The binder covered a mostly helical surface on a response regulator from Geminicoccaceae. Aromatic and aliphatic side chains lay there among charged ones, most of them acidic, and two binder helices rested across them. Every binding effect described here, like every structure, was computed rather than measured.

Target sequence: MTVVKQASVSPASGSRPTLLLVDDDAPLRRNLTLQLEREGYGVVQAASLREAYETTAETIPDAAVIDLNLEDGHGMELIDALLDMKQDMRIVVLTGYDSIASSILATKAGAVGYLAKPPRLEEMLAILRGDTPADQPPEELPMSADRIRWEYIQRVFEQCERNVSETARRLNMHRRTLQRILSKRAPR

Starting binder: NERLFFKLLKRLLRRLRENGVSVEFTQKAIREFIRQFRELEEAGSPDLSREAERAMERIARKFIRKSQ

Here is the predicted structure of the unmutated complex.
């Protein structure tokens, strides 16, 4: 229970901070909403990219949690739009792949964090508040771009039940190129 | 229609950013584009792409002018 008090440090705004949660997985979205509301956020849900833009057109959230893969589009476009509107917005990007988050964090401003689904609440809150958890060593994050690409490809491969043809289609990659990547050891 | 919608919305937002349009006017521009695109879809426009692009351009010019 001790960590929860740190998560509610946004009272300086005079009202509950607004958080836009975008994910097309209704059970996950419901569970995350409950967790974030307990931490003091006013959560506005969107099940799609279009719904997220509709919400953004009415209000600019203080923070956002955004699934990278949405049924109607790619979540990175929404992230770019949100940062154009509020450059210091704290955004958590959700993916089914941890190593992608590390690469994106290394190349973007400190307003964007990247976590695998399902996210751990304390990691998500650390990004939203701009804090690093006291027990998290900072040196464990960096990966080469090649390693991140390799890990993402492996994750999609497992999601496709190790079907090479389906994986190549999802990655917009030639089958031959994918087979070469899959035959290699993990890069450093 | 979804791909066209997001393609044009992305171009609108880029135009507004490049011209220093405020966040408030950008939000108004998004609302207006969403409404006009929906109206074009519901009207069954024979060339949705051309009409939506024209709507996007009008909205961009409107809010760029209001910002200056």
């Amino acid at each position: 229970m001790t960590v929860v008090k740190q998560a509610s440090v946004s009272p300086a705004s005079g009202s509950r901070p607004t958080l836009l949660l975008v994910d097309d997985d209704a059970p996950l979205r419901r569970n995350l909403t409950l967790q974030l509301e307990r931490e003091g956020y006013g959560v506005v849900q969107a099940a799609s990219l279009r719904e997220a833009y509709e919400t953004t057109a009415e209000t600019i959230p203080d923070a956002a949690v955004i699934d990278l893969n949405l049924e109607d589009g790619h979540g990175m476009e929404l992230i770019d739009a949100l940062l154009d509107m509020k450059q210091d917005m704290r955004i958590v990007v959700l993916t089914g792949y941890d190593s992608i988050a590390s690469s994106i964090l290394a190349t973007k401003a400190g307003a964007v964090g990247y976590l695998a689904k399902p996210p751990r609440l304390e990691e998500m809150l650390a990004i939203l508040r701009g804090d690093t958890p006291a027990d998290q060593p900072p040196e464990e994050l960096p990966m080469s771009a090649d390693r991140i690409r390799w890990e993402y490809i492996q994750r999609v491969f497992e999601q496709c039940e190790r079907n090479v043809s389906e994986t190549a289609r999802r990655l917009n990659m030639h089958r031959r190129t994918l087979q070469r990547i899959l035959s290699k050891r993990a890069p450093r | 229609n979804e791909r066209l919608f997001f393609k044009l919305l992305k171009r609108l937002l880029r135009r507004l950013r490049e011209n220093g349009v405020s966040v408030e006017f950008t939000q108004k521009a998004i609302r207006e584009f969403i409404r006009q695109f929906r109206e074009l879809e519901e009207a069954g426009s024979p060339d949705l792409s051309r009409e939506a692009e024209r709507a996007m351009e009008r909205i961009a010019r409107k809010f760029i002018r209001k910002s200056q």

The binder's first helix touched the target's Leu49, Arg50, Tyr53, Asp72 and Asp84. Its second ran from the target's Ile60 and Met85 past Ala57 to Glu54 and Arg50. Each step edited the reference, the best design so far, and was compared with it.

## Step 1: Leu9Tyr/Arg17His

Leu9Tyr/Arg17His was predicted to destabilize the complex. On the binder's first helix, Leu9 had rested against the target's Tyr53, and Arg17 had formed a salt bridge with its Asp84. The variant could not be placed reliably, so either tyrosine's bulk or histidine's shorter, mostly neutral side chain might have been responsible.

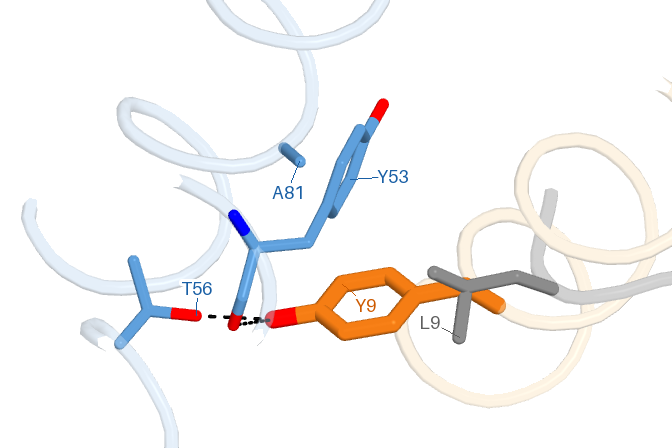
Leu9Tyr is shown near Tyr53, Thr56 and Ala81, with the old side chain gray, the new one orange and target residues blue. Here and below, any dashes link polar atoms that lie close in one sampled model; the text follows the consensus of the predictions, so the two can differ.

## Step 2: Val23Met

Val23Met was expected to give a weaker binder. Val23, on the second helix, had nestled against the target's Ile60 and Met85. The variant's position was uncertain, but this spot may have suited a compact branched side chain better than a long, flexible one.

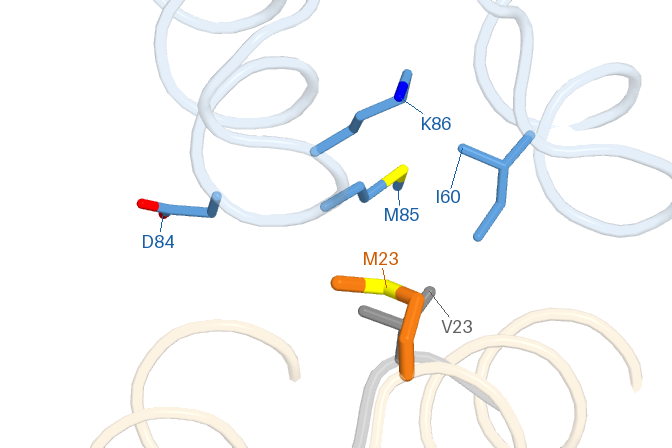
Val23Met is shown with the target's Ile60, Asp84, Met85 and Lys86.

## Step 3: Glu2Arg

With Glu2Arg, the complex was predicted to be less stable. Glu2, on the first helix, had lain against the target's like-charged Asp72, so reversing its charge looked reasonable. No dependable binding mode emerged, however. The target's Arg50 was also nearby and might have repelled arginine.

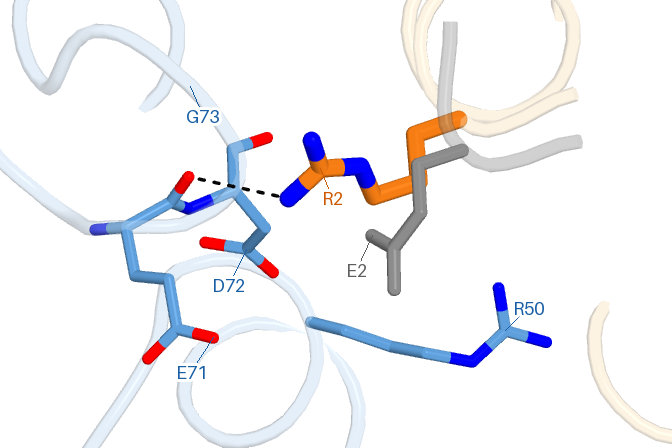
Glu2Arg is shown with the target's Arg50, Glu71, Asp72 and Gly73.

## Step 4: Arg31Leu

Arg31Leu was predicted to destabilize the complex. The second helix's Arg31 had touched the target's Ala57 and hydrogen-bonded to its backbone. A leucine side chain cannot form that bond, a plausible cost, although the new contacts were unresolved.

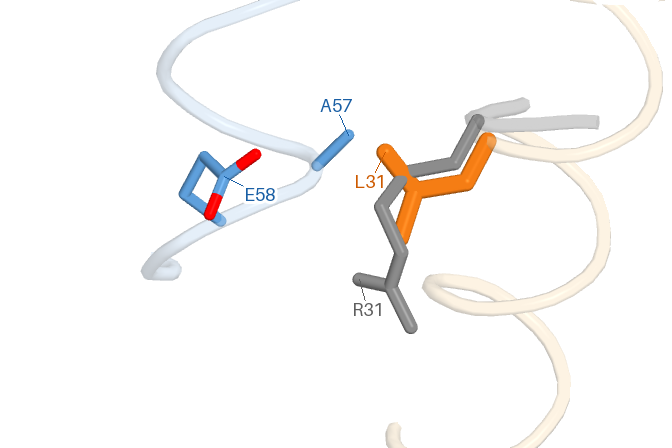
Arg31Leu is shown with the target's Ala57 and Glu58.

## Step 5: Arg31Trp

The Arg31Trp variant was expected to be a weaker binder, and it had no well-defined placement. Tryptophan can donate a hydrogen bond, but from a rigid ring. Together, the two replacements suggested that the target's Ala57 region preferred arginine's flexible reach and charge.

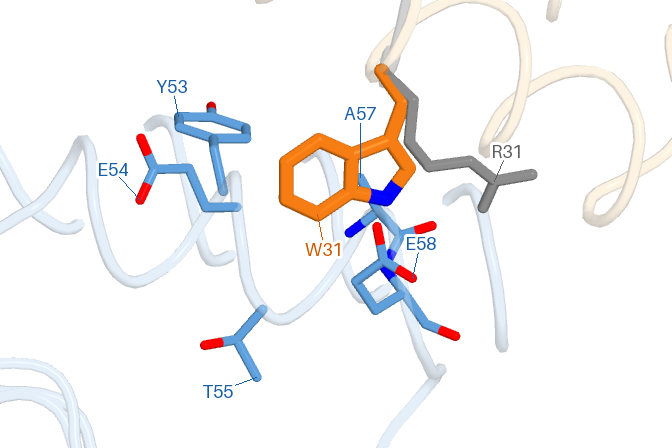
Arg31Trp, laid onto the earlier design's pose, is shown near the target's Glu54, Ala57 and Glu58.

## Step 6: Phe5His/Ile34Tyr

Phe5His/Ile34Tyr was predicted to lower the stability of the complex. Phe5, on the first helix, had leaned on the target's Arg50, and Ile34, on the second, on its Glu54. Both edits put polar rings at nonpolar positions, but without a trustworthy structure neither could be singled out.

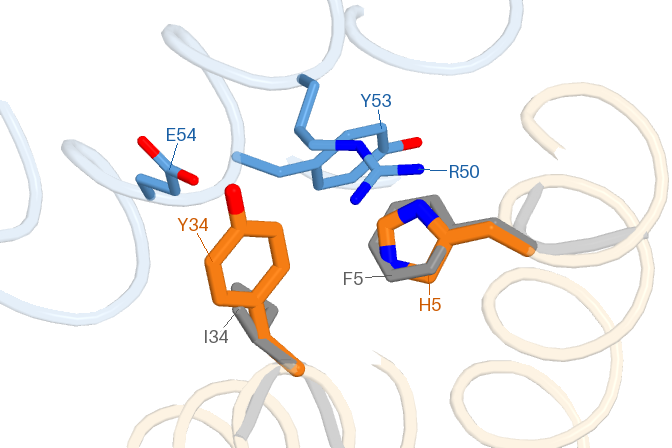
Phe5His and Ile34Tyr, laid onto the earlier design's pose, are shown with the target's Arg50, Tyr53 and Glu54.

## Step 7: Glu2Lys/Gln27Asn

Glu2Lys/Gln27Asn was expected to yield a weaker binder. Lysine again put positive charge near the target's Arg50. Asparagine shortened the second helix's Gln27, which had hydrogen-bonded to the backbone of the target's Thr56 and touched Ala57 and Ile60. The variant's arrangement remained unclear, and either edit could have mattered.

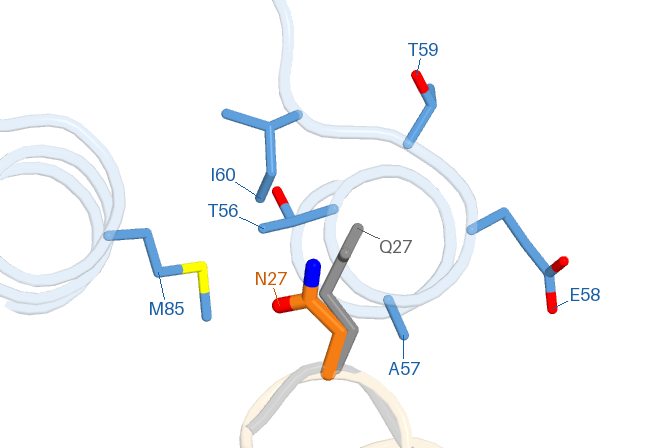
Gln27Asn, laid onto the earlier design's pose, is shown near the target's Thr56, Ala57, Glu58 and Ile60.

## Step 8: Glu2Asp/Leu9Met

Glu2Asp/Leu9Met was predicted to stabilize the complex greatly and became the reference. Asp2 gained a salt bridge with the target's Arg50, though it stayed close to Asp72. Met9 kept leucine's contact with the target's Tyr53.

Elsewhere, the binder's Phe5, Leu13 and Arg14 gained contacts with Tyr53, Met85 and Asp84, respectively, while its Gln27 lost the bond to Thr56. The shorter acid and the more pliable methionine may have let the first helix settle more closely, but their contributions were not separated.

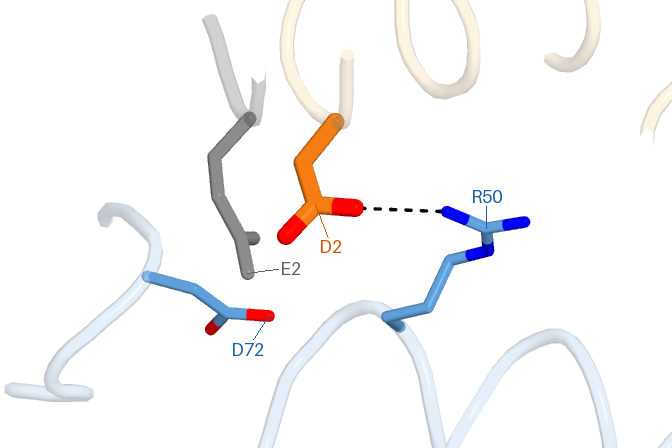
Glu2Asp is shown with the target's Arg50 and Asp72.

## Step 9: Arg14Ile/Glu41Val

Arg14Ile/Glu41Val was expected to make a much weaker binder. Arg14, on the first helix, had formed a salt bridge with the target's Asp84, and Glu41, on the second, with its Arg50. Neither replacement touched the target consistently, and the binder's Phe5 lost contact with Tyr53. Gln27 traded a bond to the target's Glu58 backbone for its earlier one to Thr56. Removing two charge pairs probably outweighed any compensation.

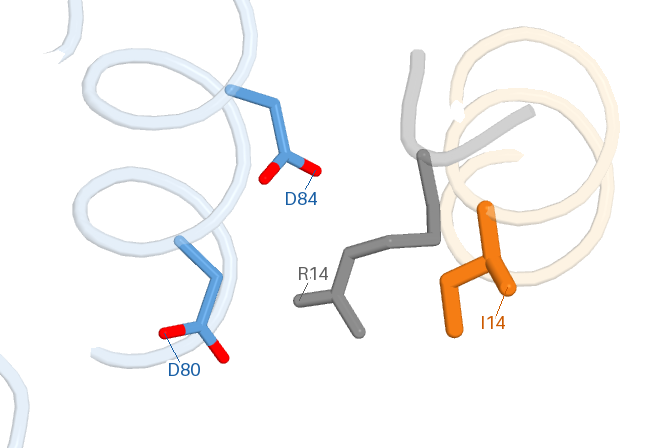
Arg14Ile is shown with the target's Asp80 and Asp84.

## Step 10: Arg17Glu/Arg38Ala

Arg17Glu/Arg38Ala was predicted to destabilize the complex severely, and no reliable structure resulted. The first edit put an acid where arginine had paired with the target's Asp84. The second removed the second helix's salt bridge partner for the target's Glu54. Any relief of repulsion between the binder's Arg38 and the target's Arg50 was apparently insufficient.

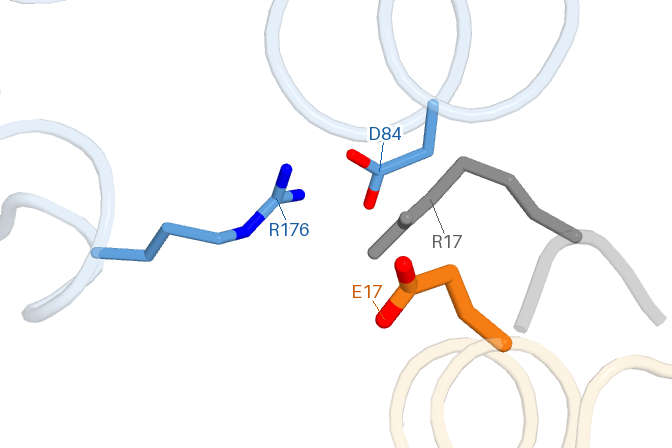
Arg17Glu is shown with the target's Asp84 and Arg176.

## Step 11: Phe5Glu

Phe5Glu alone was expected to produce a far weaker binder. The ring had lain against the target's Arg50 and Tyr53, whereas glutamate formed only a salt bridge with Arg50. The binder's Lys10 also gained a bridge to Asp80, while Gln27 shifted its backbone bond and Ile30 lost contact with Thr56. New charge pairs seemingly could not replace the aromatic packing.

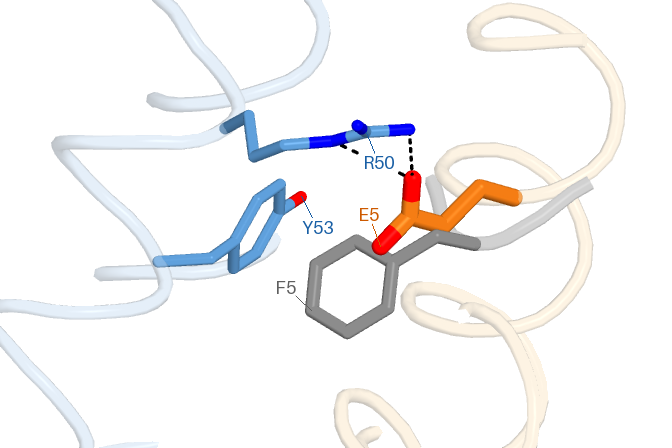
Phe5Glu is shown with the target's Arg50 and Tyr53.

## Step 12: Met9Phe/Lys10Val

For Met9Phe/Lys10Val, the prediction was a much less stable complex, with no clear binding mode. On the first helix, Met9 had touched the target's Tyr53, and Lys10 had paired with its Glu77. Valine could not keep that salt bridge, and phenylalanine, like tyrosine earlier, may have been too bulky. Neither ring was tested alone.

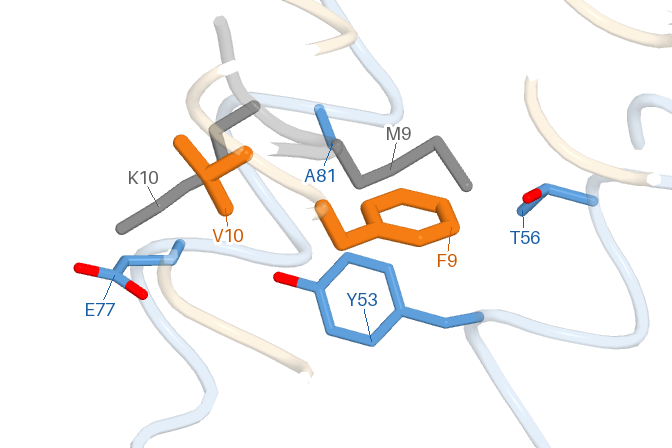
Met9Phe and Lys10Val are shown with the target's Tyr53, Thr56, Glu77 and Ala81.

## Step 13: Lys10Arg

Lys10Arg was predicted to stabilize the complex and was carried forward as the reference. Lysine had formed a salt bridge with the target's Glu77. Arginine instead bridged to Asp80 and lay against Glu77, Asp80 and Ala81. Its broad guanidinium group probably added packing while keeping a charge suited to this acidic patch, although the binder's Arg14 no longer rested on Asp84.

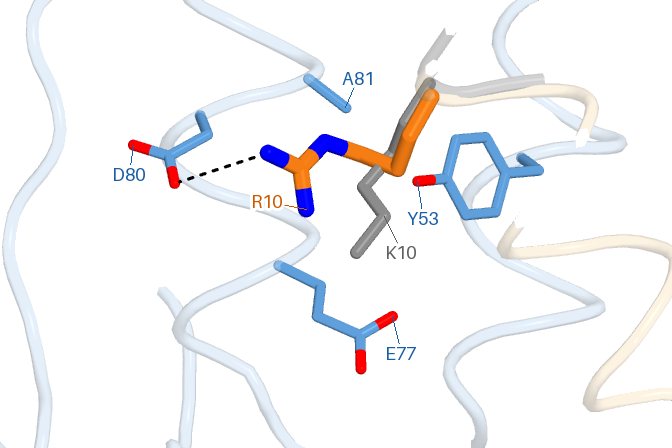
Lys10Arg is shown with the target's Tyr53, Glu77, Asp80 and Ala81.

## Step 14: Gln27Asn/Ile30Leu

The Gln27Asn/Ile30Leu variant was expected to be a much weaker binder. Gln27 had hydrogen-bonded to the backbone at the target's Ala57 and Glu58, but asparagine kept only the Ala57 bond and packed only against Ile60. Leu30 retained isoleucine's contacts with Ala57 and Met85 but lost Thr56. The binder's Val23 and Thr26 also lost contact with Lys86 and Met85, respectively. Together, these conservative edits seemed to loosen the second helix's fit.

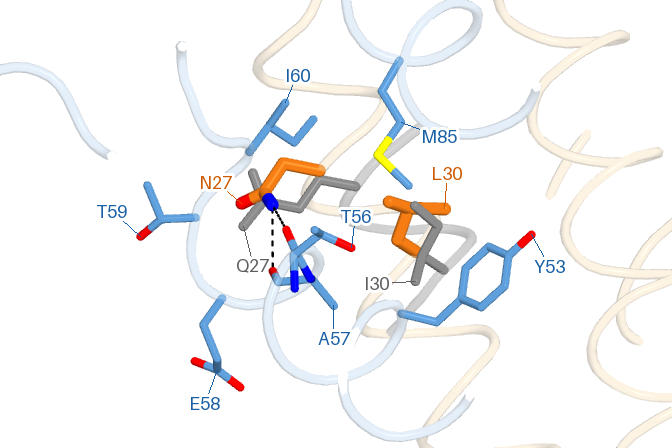
Gln27Asn and Ile30Leu are shown near the target's Thr56, Ala57, Glu58, Ile60 and Met85.

## Step 15: Phe5Thr/Arg38Trp

Phe5Thr/Arg38Trp was predicted to destabilize the complex sharply. Threonine offered little surface to replace the ring against the target's Arg50 and Tyr53, and tryptophan lacked the charge to pair with its Glu54. Both losses were plausible causes, though the variant could not be positioned with confidence.

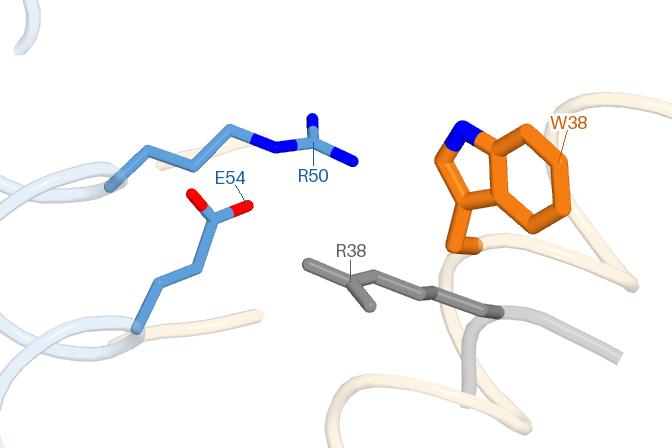
Arg38Trp is shown with the target's Arg50 and Glu54.

## Step 16: Arg17Ile/Glu41Asn

Arg17Ile/Glu41Asn was expected to give a far weaker binder, whose placement was again uncertain. The edits removed the charges that had paired with the target's Asp84 and Arg50 at opposite ends of the site. Either loss might have contributed.

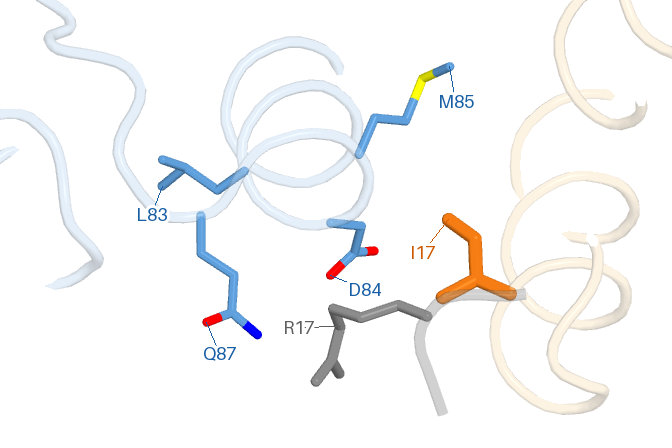
Arg17Ile is shown with the target's Leu83, Asp84, Met85 and Gln87.

## What the predictions favored

The best design combined Glu2Asp/Leu9Met/Lys10Arg. It had a confidently modelled interface and was expected to be a much stronger binder than the starting design.

Final binder: NDRLFFKLMRRLLRRLRENGVSVEFTQKAIREFIRQFRELEEAGSPDLSREAERAMERIARKFIRKSQ

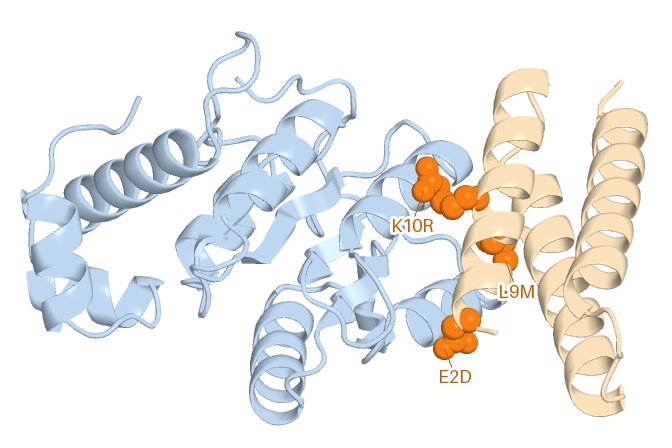
The final complex is shown with the target pale blue, the binder pale orange and the side chains that differ from the start as orange spheres.

The predictions favored a nonpolar center, with the binder's Phe5, Phe6 and Met9 around the target's Tyr53, and its Leu13 and Ile30 against Met85. A compact Val23 suited the target's Ile60, while the long polar Gln27 and Arg31 reached the backbone around Ala57.

Around that center, they favored complementary charges: binder acids at positions 2 and 41 for the target's Arg50, and arginines at 10, 17 and 38 for its Asp80, Asp84 and Glu54. Single edits supported the choices at positions 5, 10, 23 and 31 most directly. The evidence for the other edited positions came mainly from paired edits, and Phe6 and Leu13 were never varied.

The changes to avoid, on these predictions, were positive charge at position 2, loss of the phenylalanine at 5, methionine at 23 and hydrophobic replacements at 31. Less certainly, they included rings at 9, a shorter amide at 27 and removal of the surrounding salt bridges.